The binder covers a patch of loops and nearby helices on HolC, the chi subunit of DNA polymerase III from Alteromonadales, where aromatic rings and prolines lie among charged side chains. It is a 94-residue minibinder that meets this surface with a run of β-strands.

Target sequence: MSQVVFYVFTTEEKSSSVAISAHFAYACRIAAFFYAQNKKVFIYTDSKEDAFAVDEYLWQFDGDSFVPHNLLGEGPKFGTPVEISWQVPLHPRPILINLSQKTPDFAINFQKIIDFVPFPEPQKIAARIRYSTYRKMGLTLSTQTVESNSTVESTNKTED

Starting binder sequence: QKYFPGFDVEFKDNILTIKDKETGLLIIIRVISQNEIEVEFEGLPNVKVHVAQYKDGDDTVFDIRVIDPDGKKIMIVVVIDAKLKVDFYVKSKN

Computed backbone of the complex, before any changes:
Amino acid sequence: MSQVVFYVFTTEEKSSSVAISAHFAYACRIAAFFYAQNKKVFIYTDSKEDAFAVDEYLWQFDGDSFVPHNLLGEGPKFGTPVEISWQVPLHPRPILINLSQKTPDFAINFQKIIDFVPFPEPQKIAARIRYSTYRKMGLTLSTQTVESNSTVESTNKTED
Amino acid sequence: QKYFPGFDVEFKDNILTIKDKETGLLIIIRVISQNEIEVEFEGLPNVKVHVAQYKDGDDTVFDIRVIDPDGKKIMIVVVIDAKLKVDFYVKSKN
């Protein structure tokens, strides 16, 4: 049974990045996590522009290293560990990261689906629709709150 | 016959040779076995490299991430099956 996890952003993340939204940046961290576990990832976006932004961020993500990634259609025959597209996947993969505002009908073909509830209200409404749609598809759903505070006078980053 | 913009790439006798046409960096990857490669660099000093190895089904994958002295990032993915058939991919970003 496919599992869906929604990462919920309960605070405004205006200072996380000018180039991409907070949940896009968090999605790239999740992709790196699954890469480290040898799990292939497909990142789905609404548009070509969003896919290019994710592709660009994955080059800059990790200081003196980076996550192997490709836009769909550019990689080796079965792709690199992280593929990104606004189009349907060409190959089976265990992990879907949904950065679109829609519920992909191919989501049922993945073992685990990562989705998001962004802070802005219109995106929260779209996420609620996706949650309901995944439930109607018979998928197992869960939520996890994101405690991100990268730009506030966060003594948590320096206290410990 | 794979084509990778900005690179001259040849695979012959279990040696993958990748020349960066912009910088003159030469990357030489010798396939020793399904689970072992050797990586050499010529033409530029102070090249940083990170190699990760993992299994993808019956295939072995090597992710080779190179940063040249000017900060140019080169991604090389090498896939080797049990019969030593090699597939590869090269991508870069400045």
């Amino acid at each position: 049974m496919s599992q869906v996890v929604f990462y919920v952003f309960t605070t405004e993340e205006k200072s996380s990045s000018v180039a991409i939204s907070a949940h896009f940046a968090y999605a790239c961290r999740i992709a790196a996590f699954f890469y480290a576990q040898n799990k292939k990832v497909f990142i789905y976006t609404d548009s070509k522009e969003d896919a290019f932004a994710v592709d660009e961020y994955l080059w800059q993500f990790d200081g003196d290293s980076f996550v192997p990634h490709n836009l769909l259609g550019e990689g080796p025959k079965f792709g690199t560990p992280v593929e990104i597209s606004w189009q349907v996947p060409l190959h089976p993969r265990p992990i879907l990261i949904n950065l679109s505002q829609k519920t992909p009908d191919f989501a049922i073909n993945f073992q685990k689906i990562i989705d998001f509830v962004p802070f802005p209200e219109p995106q929260k409404i779209a996420a609620r629709i996706r949650y309901s749609t995944y439930r109607k598809m018979g998928l197992t759903l869960s939520t996890q709150t994101v405690e991100s505070n990268s730009t506030v006078e966060s003594t948590n980053k320096t206290e410990d | 016959q794979k084509y990778f913009p900005g690179f001259d790439v040849e695979f012959k006798d279990n040696i993958l040779t990748i020349k960066d046409k912009e910088t003159g960096l030469l990357i030489i990857i010798r396939v020793i076995s399904q689970n072992e490669i050797e990586v050499e660099f010529e033409g530029l000093p102070n090249v940083k490299v990170h190699v990760a190895q993992y299994k993808d089904g019956d295939d072995t994958v090597f992710d080779i991430r190179v940063i040249d002295p000017d900060g140019k990032k080169i991604m090389i993915v090498v896939v080797i099956d049990a019969k030593l058939k090699v597939d590869f991919y090269v991508k870069s970003k400045n």

The structures and binding effects described here are model predictions, so experiments might show something different. Each design makes one edit to the parent sequence, meaning the best sequence so far, and an edit is carried forward only if the design scores above that parent.

Lys2Trp, in a binder loop, scores about level with the parent sequence. The lysine only grazes target Pro76, and the tryptophan finds no lasting partner, while binder Tyr89 loses its contact with target Glu74. A large ring seems to offer little from this peripheral position.

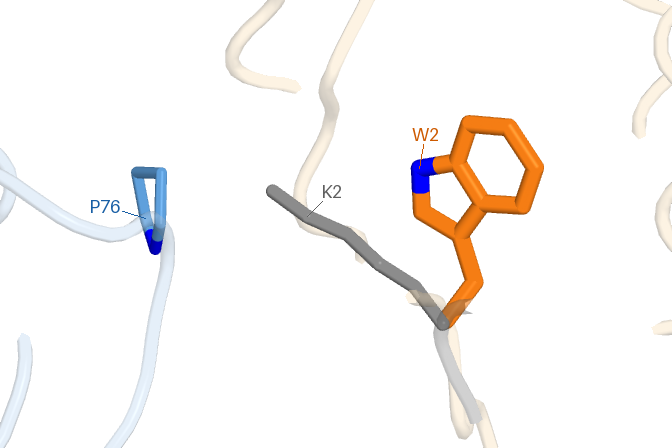
Lys2Trp beside target Pro76, with the old side chain in gray, the new one in orange and the target residue in blue. Throughout, dashed lines are the polar contacts of just the one model drawn; the text follows the consensus of the predictions, so the two can differ.

Ile67Asn on strand 6 also makes no clear difference. Isoleucine rests against target Asp64, whereas asparagine just brushes that residue and target Phe66. Contact between a hydrocarbon side chain and an acidic residue is probably cheap to give up.

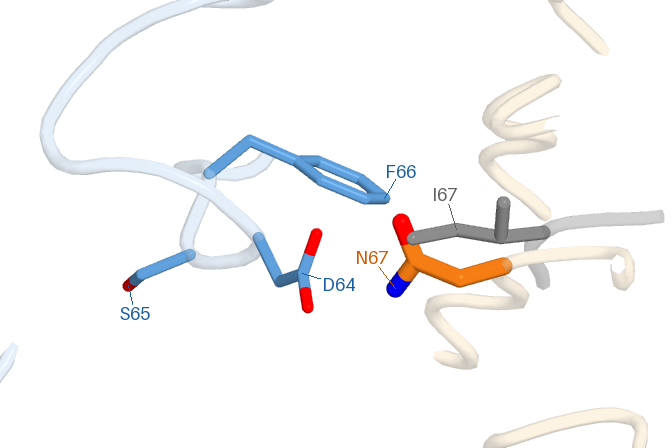
Ile67Asn with target Asp64, Ser65 and Phe66.

With Asp87Trp on strand 8, the design scores below the parent sequence. The aspartate hydrogen-bonds to the backbone of target Lys77, and with tryptophan there the binder cannot be placed reliably. The lost carboxylate or the added bulk could be responsible, but there are no trustworthy new contacts to settle which.

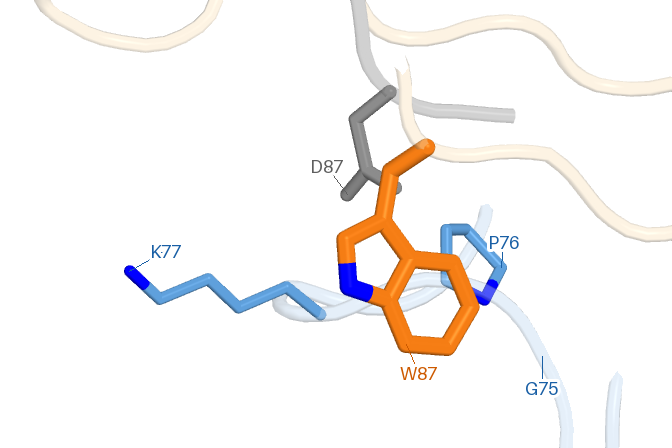
Asp87Trp near target Gly75, Pro76 and Lys77.

Val61Arg, on strand 6, scores far above the parent sequence and is carried forward. Valine has no consistent contact with the target, but the longer arginine reaches target Pro81 and lies against it. It also brings a positive charge close to target Lys40, which would normally be unfavorable. The added packing may outweigh that repulsion, though the contacts do not fully explain so large a gain.

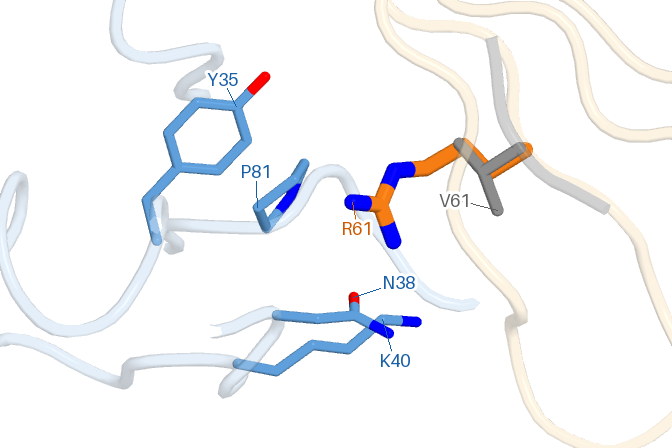
Val61Arg among target Tyr35, Asn38, Lys40 and Pro81.

The design with Arg65Phe, further along strand 6, is roughly even with the new parent sequence. Both side chains sit against target Phe66, so an aromatic ring apparently stands in for the arginine without adding anything.

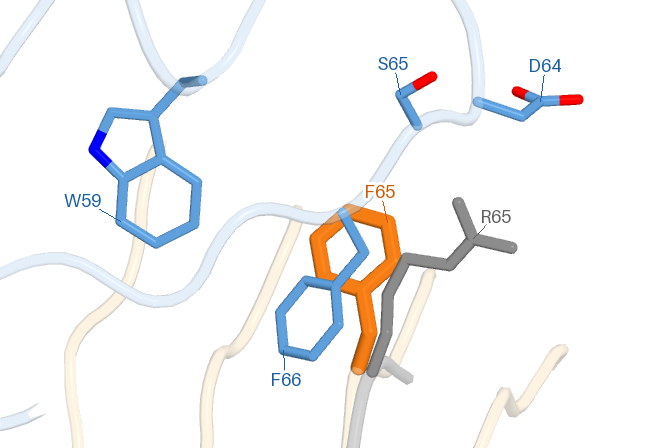
Arg65Phe with target Trp59, Asp64, Ser65 and Phe66.

Ala52Lys on strand 5 leaves the design about where the parent sequence stands. Alanine scarcely reaches target Tyr35, while lysine lies along it and hydrogen-bonds to its backbone and to target Asn38. Binder Lys48 gains a salt bridge to target Asp64, and binder Arg61 trades its packing on target Pro81 for hydrogen bonds to the target backbone at Phe78 and Gly79. However, binder Tyr54 and Val77 lose contact with target Tyr35 and Thr80, respectively. The gains and losses may simply cancel.

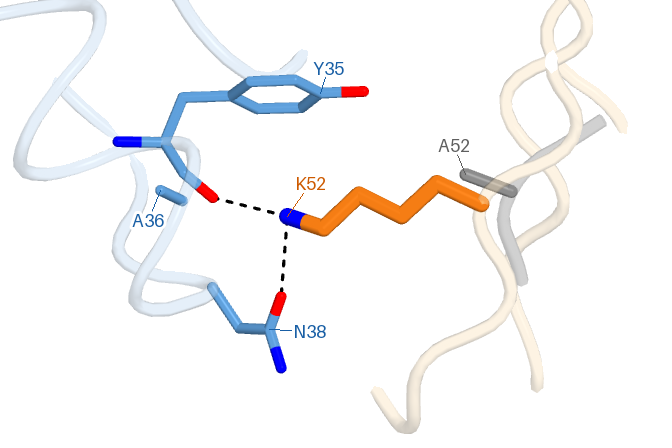
Ala52Lys next to target Tyr35, Ala36 and Asn38.

Lys73Ile, on strand 7, scores far below the parent sequence. The lysine leans on target Trp59 and hydrogen-bonds to the target backbone at Trp59 and Gly63. The isoleucine design yields no dependable model of the complex. A short, branched side chain cannot donate those bonds, which plausibly removes an anchor.

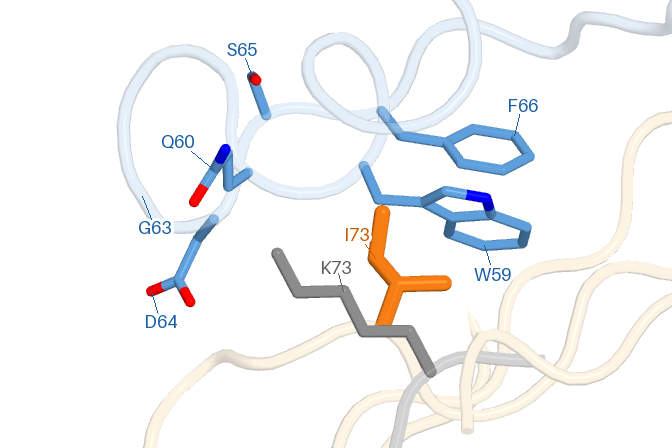
Lys73Ile laid onto the pose of the parent sequence, with target Trp59, Gly63 and Phe66 among the residues drawn.

On strand 8, Lys91Ile also puts the design far below the parent sequence. Isoleucine keeps the lysine's contact with target Trp59 but cannot form its salt bridge to target Asp55. Packing shifts elsewhere too: the binder picks up contacts with target Phe66 and Phe78 and gives up others with target His69, Pro76 and Thr80. The likely lesson is that hydrophobic contact alone cannot replace this charge pair.

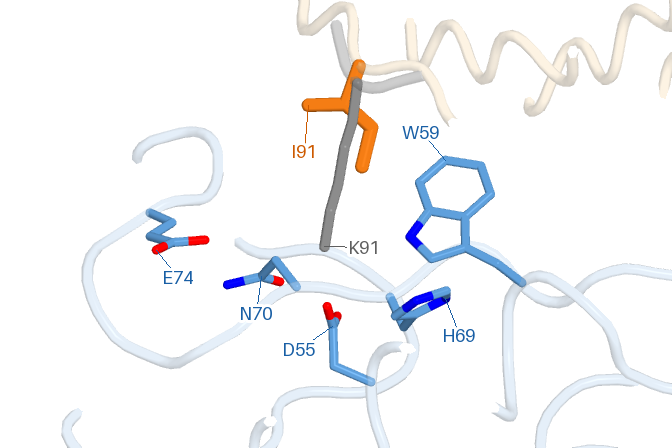
Lys91Ile with target Asp55, Trp59, His69, Asn70 and Glu74.

Lys55Ser on strand 5 scores much the same as the parent sequence. This position hydrogen-bonds to target Asn38 through its own backbone, and the bond survives with serine. That is probably why the change of side chain matters so little.

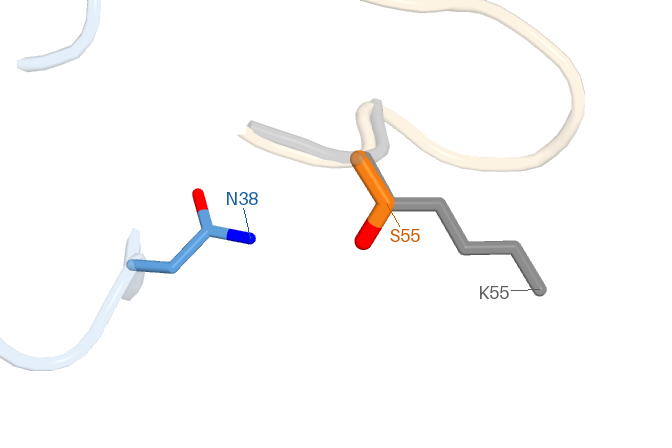
Lys55Ser beside target Asn38.

At the neighboring position, Asp56Gln scores below the parent sequence. Aspartate forms a salt bridge with target Lys40. Glutamine still touches that lysine and hydrogen-bonds to it, but a neutral amide appears to be an incomplete substitute for a negative charge.

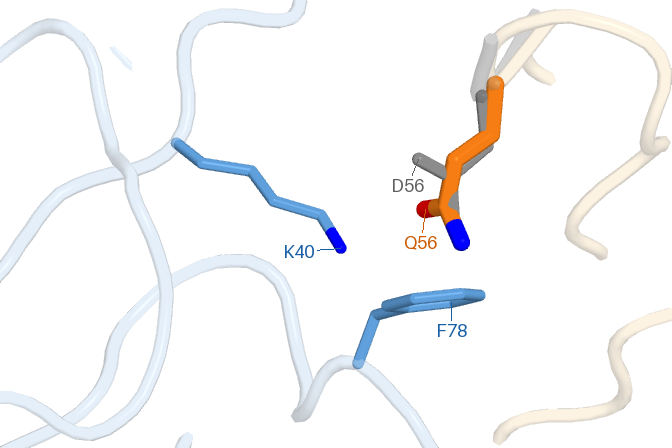
Asp56Gln with target Lys40 and Phe78.

Val79Phe on strand 7 lifts the design above the parent sequence, and the edit is kept alongside Val61Arg. Both side chains contact target Pro76, though binder Asp87 no longer does after the edit. Aromatic rings stack well on proline, so the broader face of phenylalanine may make better use of the same partner.

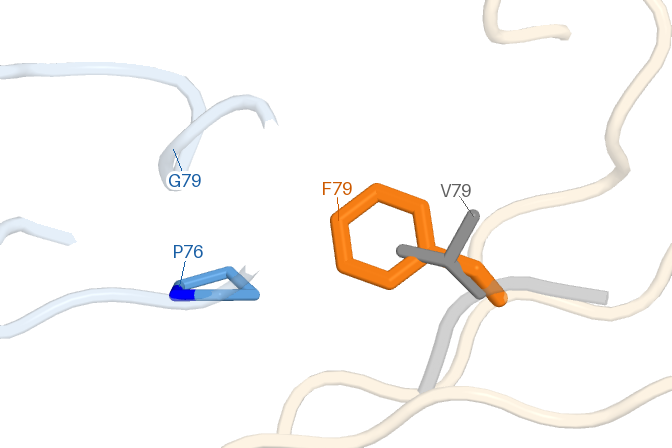
Val79Phe near target Pro76 and Gly79.

Val77Leu, on the same strand, scores about even with this updated parent sequence. Valine only skims target Pro68 and Thr80, while leucine settles against the threonine. Meanwhile binder Met75 loses contact with target His69, and binder Tyr89 with target Asn70 and Glu74. The better local fit seems to come at the neighbors' expense.

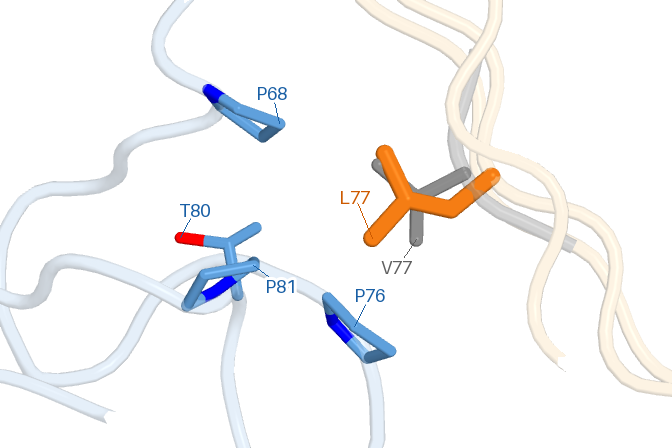
Val77Leu among target Pro68, Pro76, Thr80 and Pro81.

The design carrying Tyr89His on strand 8 falls below the parent sequence. Tyrosine spreads across target Asn70, Glu74, Gly75, Pro76 and Thr80, and of these the smaller histidine keeps only Gly75 and Pro76. Binder Lys91 gains a hydrogen bond to the backbone of target His69, but this apparently does not make up for the reduced coverage.

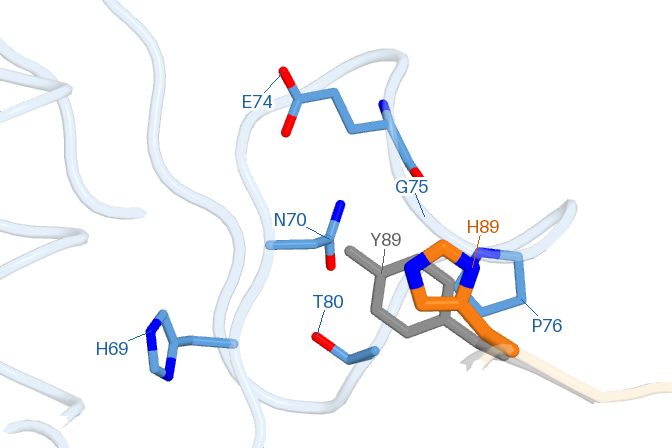
Tyr89His with target His69, Asn70, Glu74, Gly75, Pro76 and Thr80.

Asp63Leu on strand 6 scores far below the parent sequence. Aspartate hydrogen-bonds to target Tyr35 and nestles against both that ring and target Pro68, whereas leucine retains only the proline contact. The backbone bond from binder Lys55 to target Asn38 also disappears, as does the packing of binder Arg61 on target Pro81 and of binder Met75 on target His69. Such widespread losses suggest that the aspartate helps seat the whole sheet.

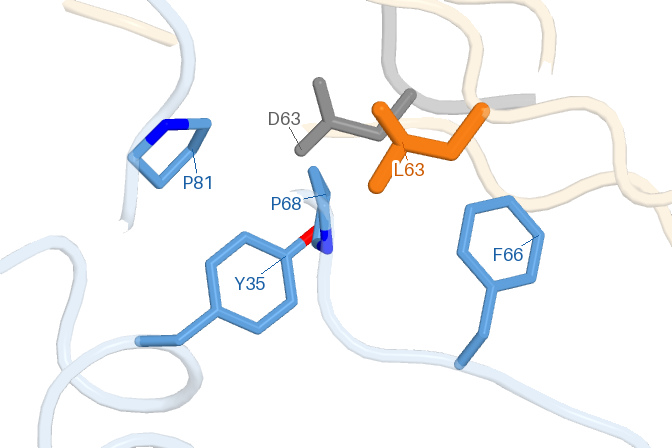
Asp63Leu among target Tyr35, Phe66, Pro68 and Pro81.

His50Phe, on strand 5, is essentially tied with the parent sequence. Neither ring stays in contact with the target. Elsewhere, binder Lys48 and Ile67 engage target Asp64, and binder Arg65 bonds to the backbone of target Phe66 as binder Met75 loses touch with that residue. These indirect shifts bring no evident net benefit.

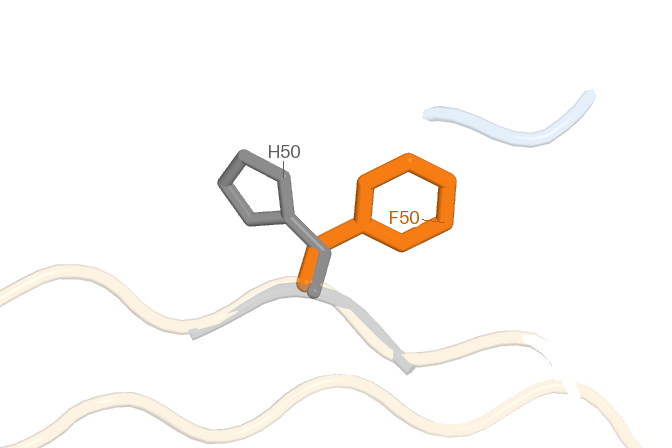
His50Phe, with no target residue close enough to be drawn.

Arg65Gln on strand 6 scores on a par with the parent sequence. Glutamine lies against target Phe66, as arginine and phenylalanine do. Since charged, aromatic and neutral polar side chains all serve, this contact seems to depend little on their particular chemistry.

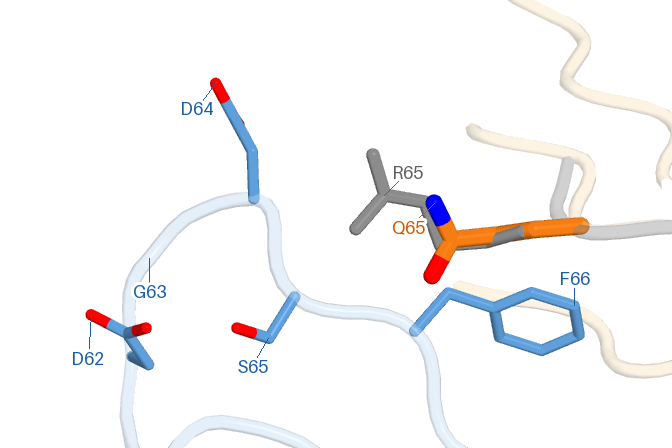
Arg65Gln alongside the target stretch from Asp62 to Phe66.

With Asp56Thr on strand 5, the design drops far below the parent sequence. The salt bridge to target Lys40 goes, threonine makes no stable contact in its place, and binder Lys55 loses its backbone bond to target Asn38. New contacts from binder Arg65 and Lys73 to target Phe66, and from binder Ile67 to target Asp64, do not compensate. Taken with Asp56Gln, this suggests that losing the charge is costly and losing touch with the lysine is costlier still.

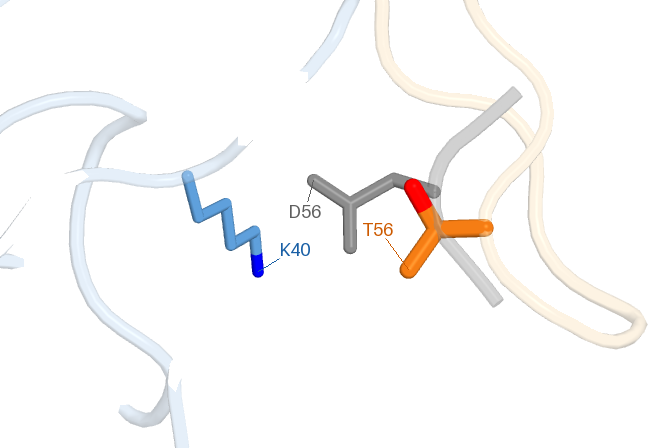
Asp56Thr beside target Lys40.

The best design overall combines Val61Arg and Val79Phe. It scores far above the starting sequence, and its interface is predicted with confidence.

Final binder sequence: QKYFPGFDVEFKDNILTIKDKETGLLIIIRVISQNEIEVEFEGLPNVKVHVAQYKDGDDTRFDIRVIDPDGKKIMIVVFIDAKLKVDFYVKSKN

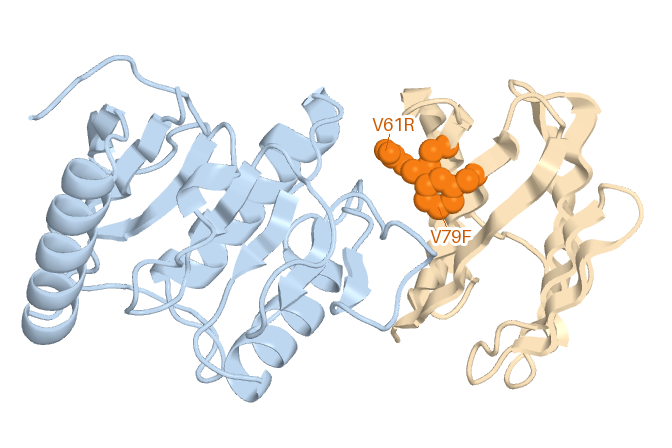
The whole final complex, with the target in pale blue, the binder in pale orange and the Val61Arg and Val79Phe side chains as orange spheres.

The predictions favor a binder that keeps specific polar anchors around this target's aromatic residues. Binder positions 73 and 91 do best with lysine, which can rest on target Trp59 while its charged tip reaches the target backbone or target Asp55. Aspartate is favored at binder position 56, opposite target Lys40, and at position 63, opposite target Tyr35. Binder Tyr54, Met75 and Lys93 also line the modelled interface, the lysine pairing with target Glu56, but no edit tests them.

Along the target loop bearing Pro76 and Pro81, the predictions favor reach and broad rings: arginine at binder position 61, phenylalanine at 79 and tyrosine at 89. Extra bulk is no general remedy, since tryptophan is disfavored at binder position 87 and larger side chains add nothing clear at 2, 50, 52 or 77. Binder positions 55, 65 and 67 tolerate the edits tried. For predicted binding, the main thing to avoid is replacing the charged anchors at binder positions 56, 63, 73 and 91 with neutral or hydrophobic side chains, even ones that preserve some of the packing.